The target is a STAS domain-containing protein from Methanocorpusculum, possibly just one domain of it.

Target sequence: MKISKTVTDSKLILELDGKLDTRSAPEFRRCAESSLDGISAITLNFAKLTYMSSVGLSIILTMKKKLGPAGTLHIINAHGLVREVFEISGFDDLLVKE

Starting nanobody, numbered sequentially along the chain: QVQLQESGGGLVQPGGSLRLSCAASGSTFGVFIYGWYRQPPGKQREWVATISIFGIIDYADSVKGRFAISRDNAKNTVYLQMNDLKPEDTAVYYCNALKPGSDSWGQGTQVTVSS

Predicted starting complex, target first:
């Protein structure tokens, strides 16, 4: 899995390319952990993400909780099976309307 | 709904230890993440630690190595073991539980670290 990072002021944008599964989840977690200092808003761009496991969802929710009540996390361009994971789990409120 | 009740706060000297408990009741099936937050005097509520349903544990840098979050599934209880306490750890500590459709908070327990 390939991760592209952009930081502007307190905003973090991550683009995930490939699959977010048990094998790739540790890499994503480390990237998120190293990137959150000074961040108040996160955008996850899933345009190139083709698969996401429930472990991946747990990491995303943990990122959101780390920001605290005042922080924001949104997901853009979720599609196919990845979008279905959010809908089935009930966390589709994280998805920006596409 | 998930109901959360914190306990174990109190007054402790610097270097001391406390164990916070968070008893969860109600519809606890489907909770994805339990967390501890704290609100120091005059400051915003800040994240301390989380434990996910998959056992992923994370800590704020300021408490890493001193605090340990754990979970007892049989008791529906989440713990925060706080060691080597410092005056800056003084805060109201809140338990949090996140599941689909519900982001639940306890009422808090006061921890005061003072000589």
């Amino acid at each position: 899995m390939k991760i592209s990072k952009t930081v502007t002021d307190s905003k973090l944008i991550l683009e995930l390319d490939g699959k977010l599964d048990t094998r790739s989840a540790p890499e994503f977690r480390r990237c998120a952990e190293s990137s959150l200092d000074g961040i108040s808003a996160i955008t996850l761009n899933f345009a190139k993400l083709t698969y996401m496991s429930s472990v991946g969802l747990s990491i995303i929710l943990t990122m959101k909780k780390k920001l605290g009540p005042a922080g924001t996390l949104h997901i853009i361009n979720a599609h196919g099976l990845v979008r279905e994971v959010f809908e089935i789990s009930g966390f589709d409120d994280l998805l920006v309307k596409e | 709904q998930v109901q959360l009740q914190e306990s174990g706060g109190g007054l402790v000297q610097p270097g001391g230890s406390l164990r916070l408990s968070c008893a969860a009741s109600g519809s606890t099936f489907g909770v994805f993440i339990y967390g501890w937050y704290r609100q120091p005097p005059g400051k915003q509520r800040e994240w301390v630690a989380t434990i996910s349903i998959f056992g992923i544990i994370d800590y704020a840098d300021s408490v890493k190595g001193r605090f340990a979050i754990s979970r007892d599934n049989a008791k529906n209880t989440v713990y925060l073991q706080m060691n080597d306490l410092k005056p800056e750890d003084t805060a109201v500590y809140y338990c949090n539980a996140l599941k689909p459709g519900s982001d639940s908070w306890g009422q808090g327990t006061q921890v005061t670290v003072s000589s």

Nothing here is measured in a lab: every structure and every outcome is a computer prediction.

The first mutant is D58K, and for predicted binding to the target it is detrimental. The starting design serves as the template, meaning the best design so far. Its D58, in CDR2, forms salt bridges with the target's R29 and K66 and rests against T62 and K66, though it also lies near the like-charged E33. The mutant has no reliable modelled pose. Lysine might suit E33, but it probably trades attraction to R29 and K66 for repulsion.

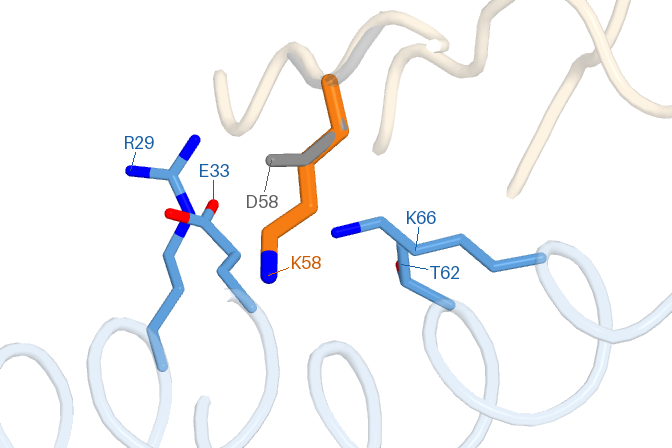
D58K laid onto the template's pose near R29, E33, T62 and K66, with the old side chain gray, the new one orange and target residues blue. These views use one predicted model apiece and draw its polar contacts as dashes; the description keeps to bonds found in a majority of the models.

With I56H, also in CDR2, the binding outlook is likely negative. The binder's I56 only grazes the target's R29, V55 and S58, yet with histidine there the complex cannot be modelled with confidence. Such light contacts do not explain the loss, and the template keeps I56.

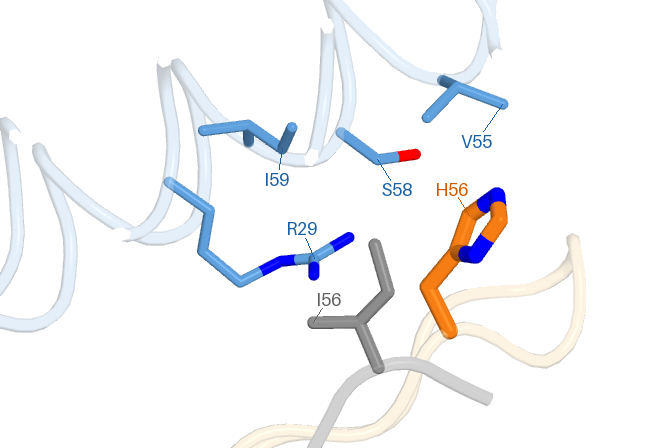
I56H beside the target's R29, V55, S58 and I59.

If you make P100S in this binder, predicted binding goes down. P100, in CDR3, lies against the target's S89, G90 and F91, whereas the serine mutant yields no trustworthy pose. Proline's ring both offers a compact nonpolar surface and restricts the backbone. Serine gives up both properties, and either could matter.

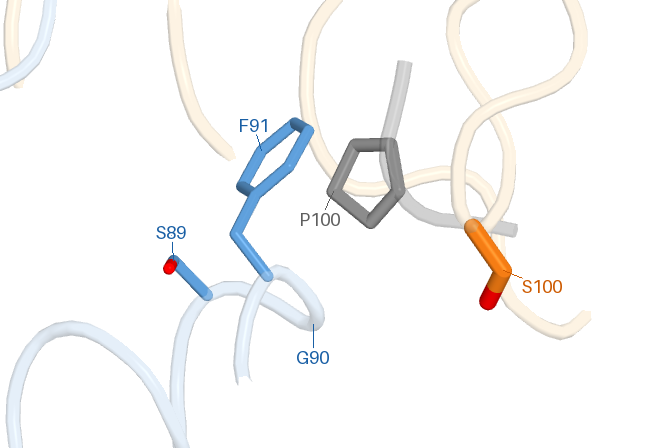
P100S with the target's S89, G90 and F91.

For binding to the target, N96Q is predicted to be detrimental. N96, at the base of CDR3, hydrogen-bonds to the target's K65. Glutamine carries the same amide one carbon farther out, but leaves the binder without a dependable placement. Having a suitable chemical group is apparently not enough if the side chain holds it at a different distance.

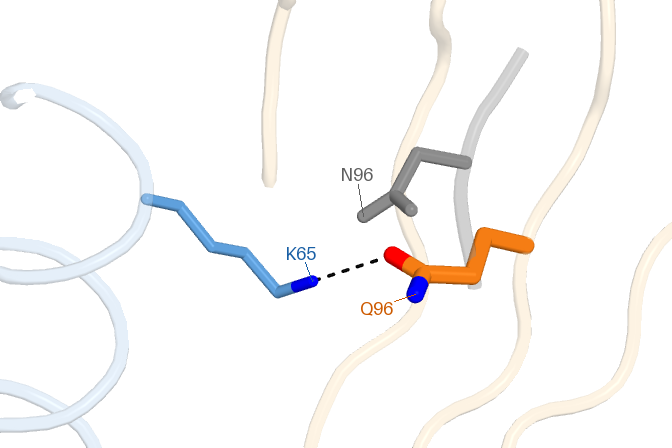
N96Q next to the target's K65.

The predicted binding outlook for S52D is strongly positive. In the template, S52 of CDR2 hardly reaches the target's S58, while aspartate forms a hydrogen bond with it. A carboxylate is a good acceptor for a serine hydroxyl, and the slightly longer side chain plausibly closes the gap. This mutant becomes the template.

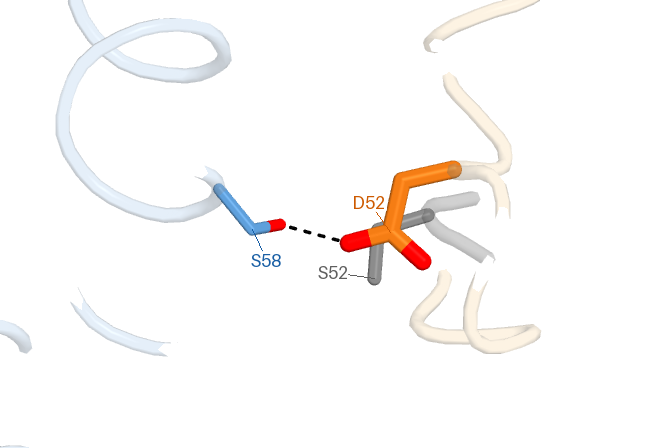
S52D and the target's S58.

Make P100L in the new template, and expected binding falls sharply. Proline's packing against the target's S89, G90 and F91 gives way to a complex with no convincing pose. Leucine is nonpolar and still fares badly, as polar serine did. This suggests that proline's particular shape, or its hold on the loop, matters more than hydrophobicity alone.

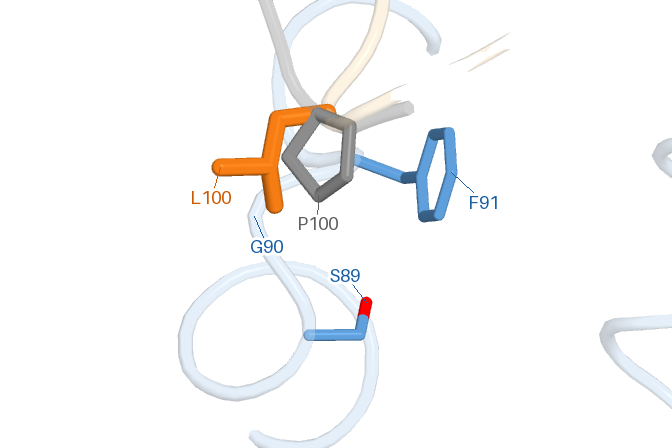
P100L laid onto the template's pose, by the target's S89, G90 and F91.

For predicted binding, D52H is highly detrimental. The change removes the aspartate that hydrogen-bonds to the target's S58, and no reliable arrangement of the two proteins emerges. Histidine can form hydrogen bonds too, but its ring is bulkier and carries no negative charge, so it may be a poor fit for this spot. D52 stays.

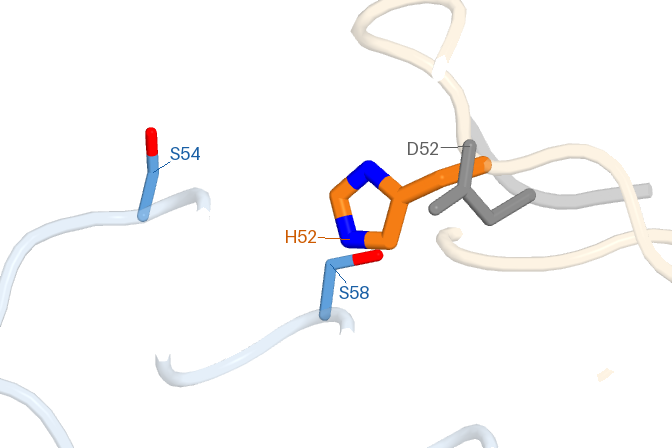
D52H near the target's S54 and S58.

With G101K, the binding outlook is likely positive. G101, in CDR3, has no side chain and merely brushes the target's G90. Lysine reaches out to form a salt bridge with the target's D92. The gain probably comes from giving that acidic residue a partner, using a position that previously offered little. K101 joins D52 in the template.

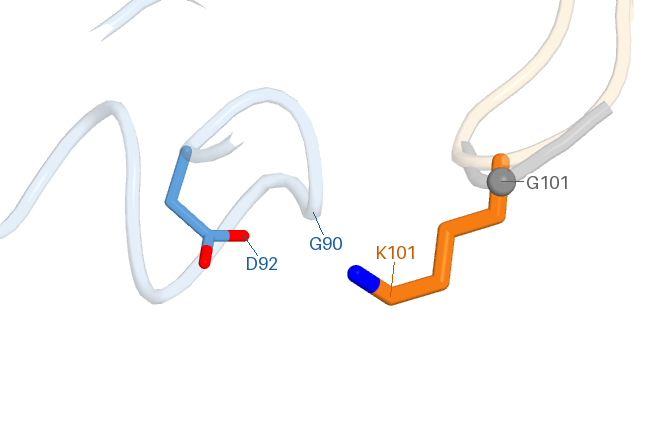
G101K with the target's G90 and D92.

If you make K99R, predicted binding stays about where it is. Lysine and arginine at this CDR3 position both make only glancing contact with the target's F91. The change preserves the positive charge and adds no interaction, which fits the neutral result. The template retains K99.

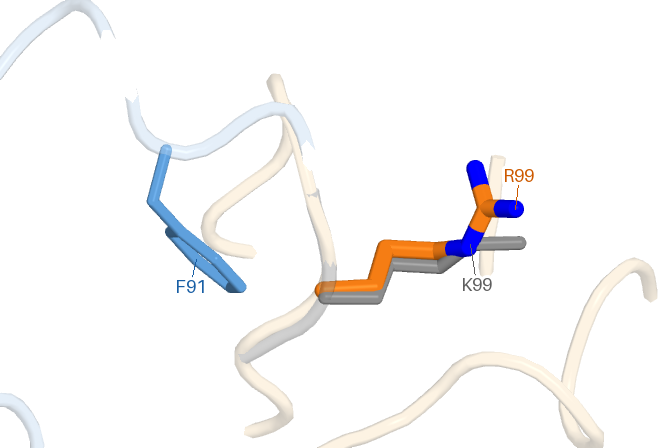
K99R beside the target's F91.

For binding to the target, F32W is predicted to be highly beneficial. F32, in CDR1, sits against the target's L57, S58, L61 and F91, a largely hydrophobic patch. Tryptophan keeps all of these contacts and extends to S54. Its broader ring system seems to cover the patch more completely, and W32 is carried forward with D52 and K101.

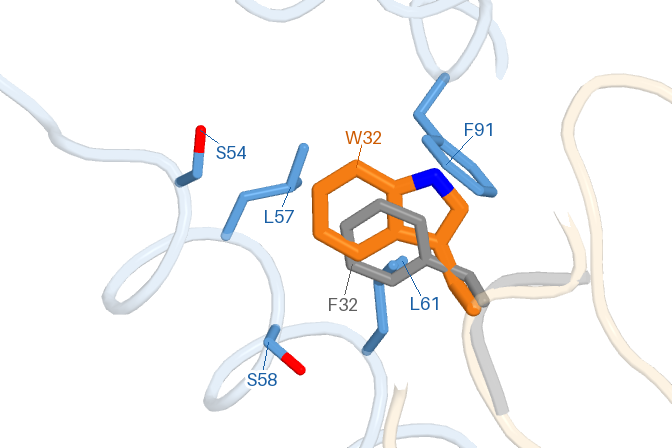
F32W among the target's S54, L57, S58, L61 and F91.

The binding outlook for L98I is likely negative. In the template, L98 of CDR3 nestles against the target's L61, K65 and F91. Isoleucine holds on to K65 and F91 but loses L61. The two side chains are equal in size and similarly hydrophobic, so the difference is presumably shape: isoleucine branches nearer the backbone and presents its methyl groups in different places.

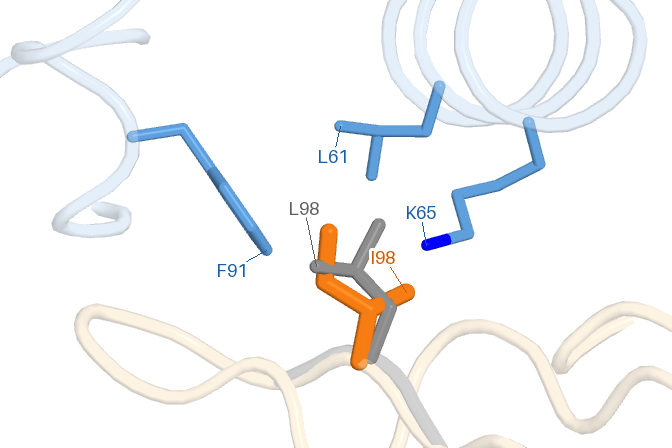
L98I with the target's L61, K65 and F91.

Introduce P100R, and computed binding goes down. Arginine still touches the target's G90 but gives up proline's contacts with S89 and F91. The neighboring binder residue K101 gains a backbone-to-backbone hydrogen bond with G90, which does not make up the difference. Small polar, nonpolar and charged replacements have now all fallen short, supporting the idea that proline's compact, rigid ring is what suits this site.

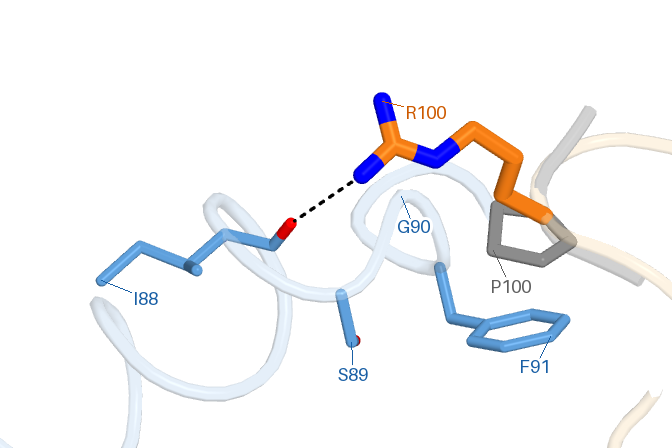
P100R by the target's I88, S89, G90 and F91.

For predicted binding, N96E is detrimental. Asparagine's hydrogen bond to the target's K65 is replaced by a salt bridge and some packing against that lysine, which might look like an upgrade. The contacts alone do not account for the result. However, glutamate shares its extra length with glutamine, which also lost ground, so this position may simply favor a shorter side chain.

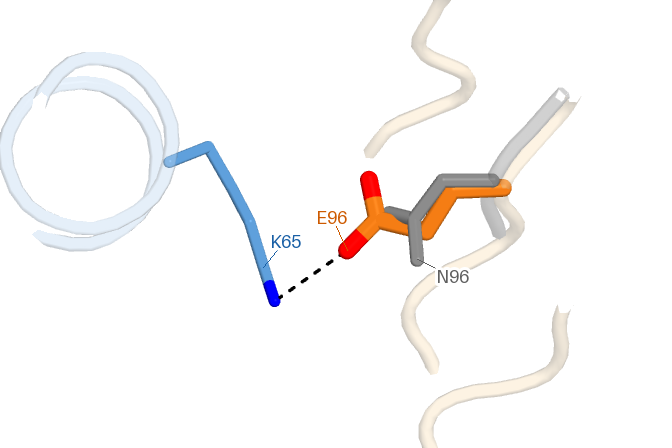
N96E next to the target's K65.

With D52R, the predicted binding outlook is strongly negative. Arginine still hydrogen-bonds to the target's S58, but it brings a positive charge close to the target's R29. Elsewhere, the binder's I33 loses its contact with K65, and its F54 loses the target's S54. A hydrogen bond to S58 is evidently not sufficient. Taken with the histidine mutant, this points to a preference for a short, acidic residue that leaves the surrounding packing undisturbed.

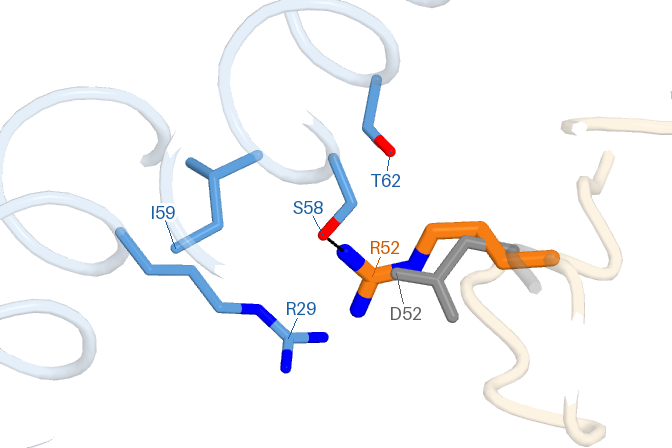
D52R with the target's R29, S58, I59 and T62.

If you make W32Y, expected binding drops steeply. Tyrosine retains the target's L61 and F91 but loses tryptophan's contacts with S54, L57 and S58. Smaller size may be only part of the reason, since phenylalanine did reach L57 and S58 in an earlier template. Tyrosine's hydroxyl could also be awkward to accommodate against this mostly nonpolar surface.

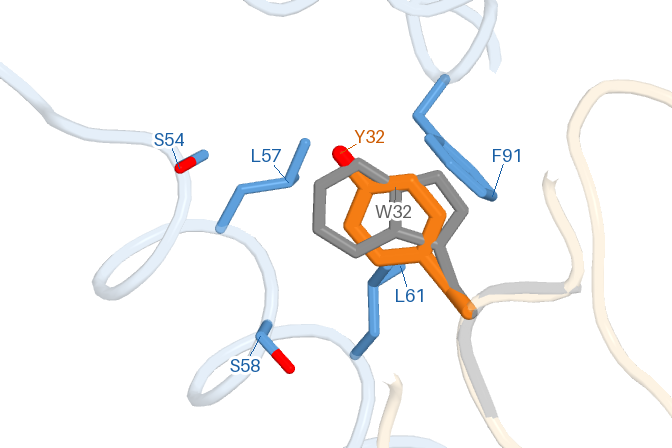
W32Y among the target's S54, L57, S58, L61 and F91.

For binding to the target, F54I is predicted to be detrimental. The binder's F54, in CDR2, lies across the target's S54, V55 and S58, while isoleucine makes no lasting contact with the target at all. The binder's W32 also loses touch with S54. A shorter, branched side chain seems unable to stand in for the flat ring, which may help seat its neighbors as well.

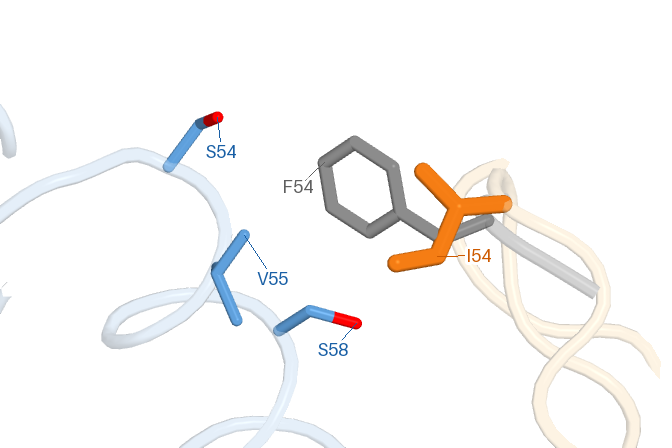
F54I near the target's S54, V55 and S58.

The binding outlook for F54R is likely negative. Of phenylalanine's partners on the target, arginine keeps only V55. The binder also loses the hydrogen bond from D52 to S58 and the packing of K101 against G90. Isoleucine offers hydrophobicity and arginine offers reach, but neither matches phenylalanine, so the aromatic face is probably what counts. F54 remains in the template.

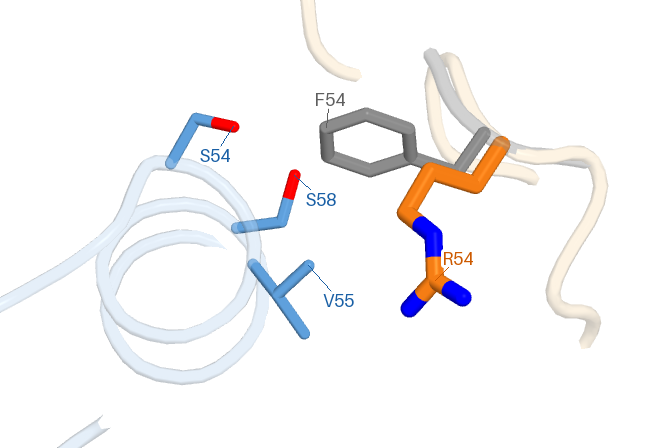
F54R near the target's S54, V55 and S58.

Make L98Y in this binder, and predicted binding goes down a long way. Where leucine fits against the target's L61, K65 and F91, tyrosine leaves the complex without a credible pose. A larger ring helped at the binder's position 32, which shares L61 and F91, but position 98 may lack room for one.

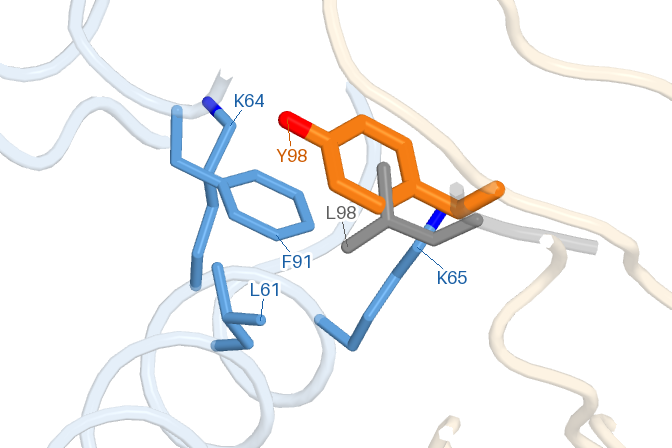
L98Y with the target's L61, K64, K65 and F91.

For predicted binding, L98R is highly detrimental. Leucine's contacts with the target's L61, K65 and F91 are again replaced by an uncertain pose. Arginine would put a long, positively charged side chain against hydrophobic residues and beside a lysine. Together with the isoleucine and tyrosine mutants, this suggests a site that is selective for both nonpolar character and leucine's shape.

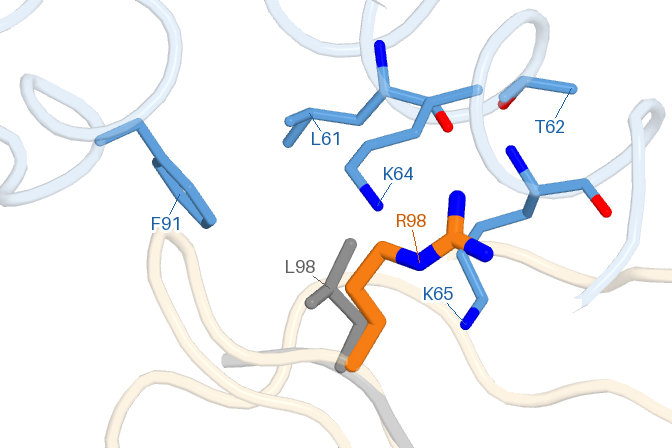
L98R laid onto the template's pose, with the target's L61, T62, K64, K65 and F91.

The best design overall carries S52D, G101K and F32W. It is predicted to bind far better than the starting nanobody, and its interface is modelled with confidence.

Final sequence: QVQLQESGGGLVQPGGSLRLSCAASGSTFGVWIYGWYRQPPGKQREWVATIDIFGIIDYADSVKGRFAISRDNAKNTVYLQMNDLKPEDTAVYYCNALKPKSDSWGQGTQVTVSS

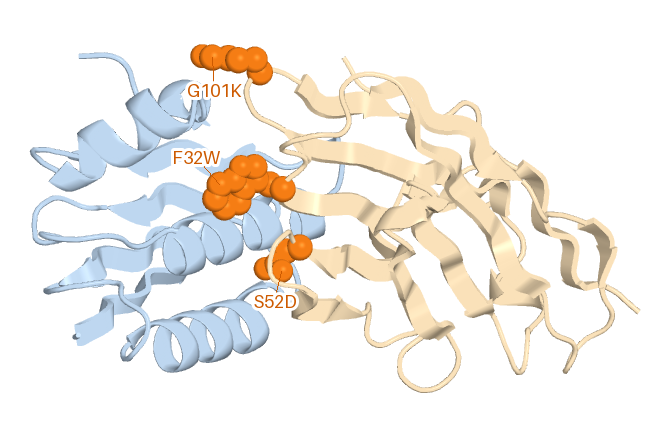
The final complex, with the target pale blue, the binder pale orange and the side chains that differ from the start as orange spheres.

Against this target, the predictions favor close nonpolar packing on the helical surface around L57, L61 and F91. The binder covers it with a large tryptophan at 32 and a leucine at 98, while phenylalanine at 54 lies over the target's adjoining S54, V55 and S58. Proline at 100 is preferred against S89, G90 and F91. Isoleucine at 56 is worth keeping despite its light contacts, whereas position 99 accepts lysine or arginine about equally.

Around that core, the predictions favor polar side chains matched in both charge and length: aspartate at 52 for the target's S58, aspartate at 58 for K66, asparagine at 96 for K65, and lysine at 101 for D92. In the final model, the binder's I33, Y37 and D103 also engage K65, its W47 rests on K66, and its R45 and W105 meet P69. These positions are never varied, so their preferences are unknown.

The changes to avoid, according to the predictions, are positive charge at binder positions 52, 54, 58 and 98, histidine at 52 or 56, longer side chains at 96, and tyrosine at 32 or 98. Isoleucine is a poor substitute at 54 or 98, and no replacement tried at 100 matches proline. The favored changes each add a contact where the binder was falling just short, while preserving the packing already in place.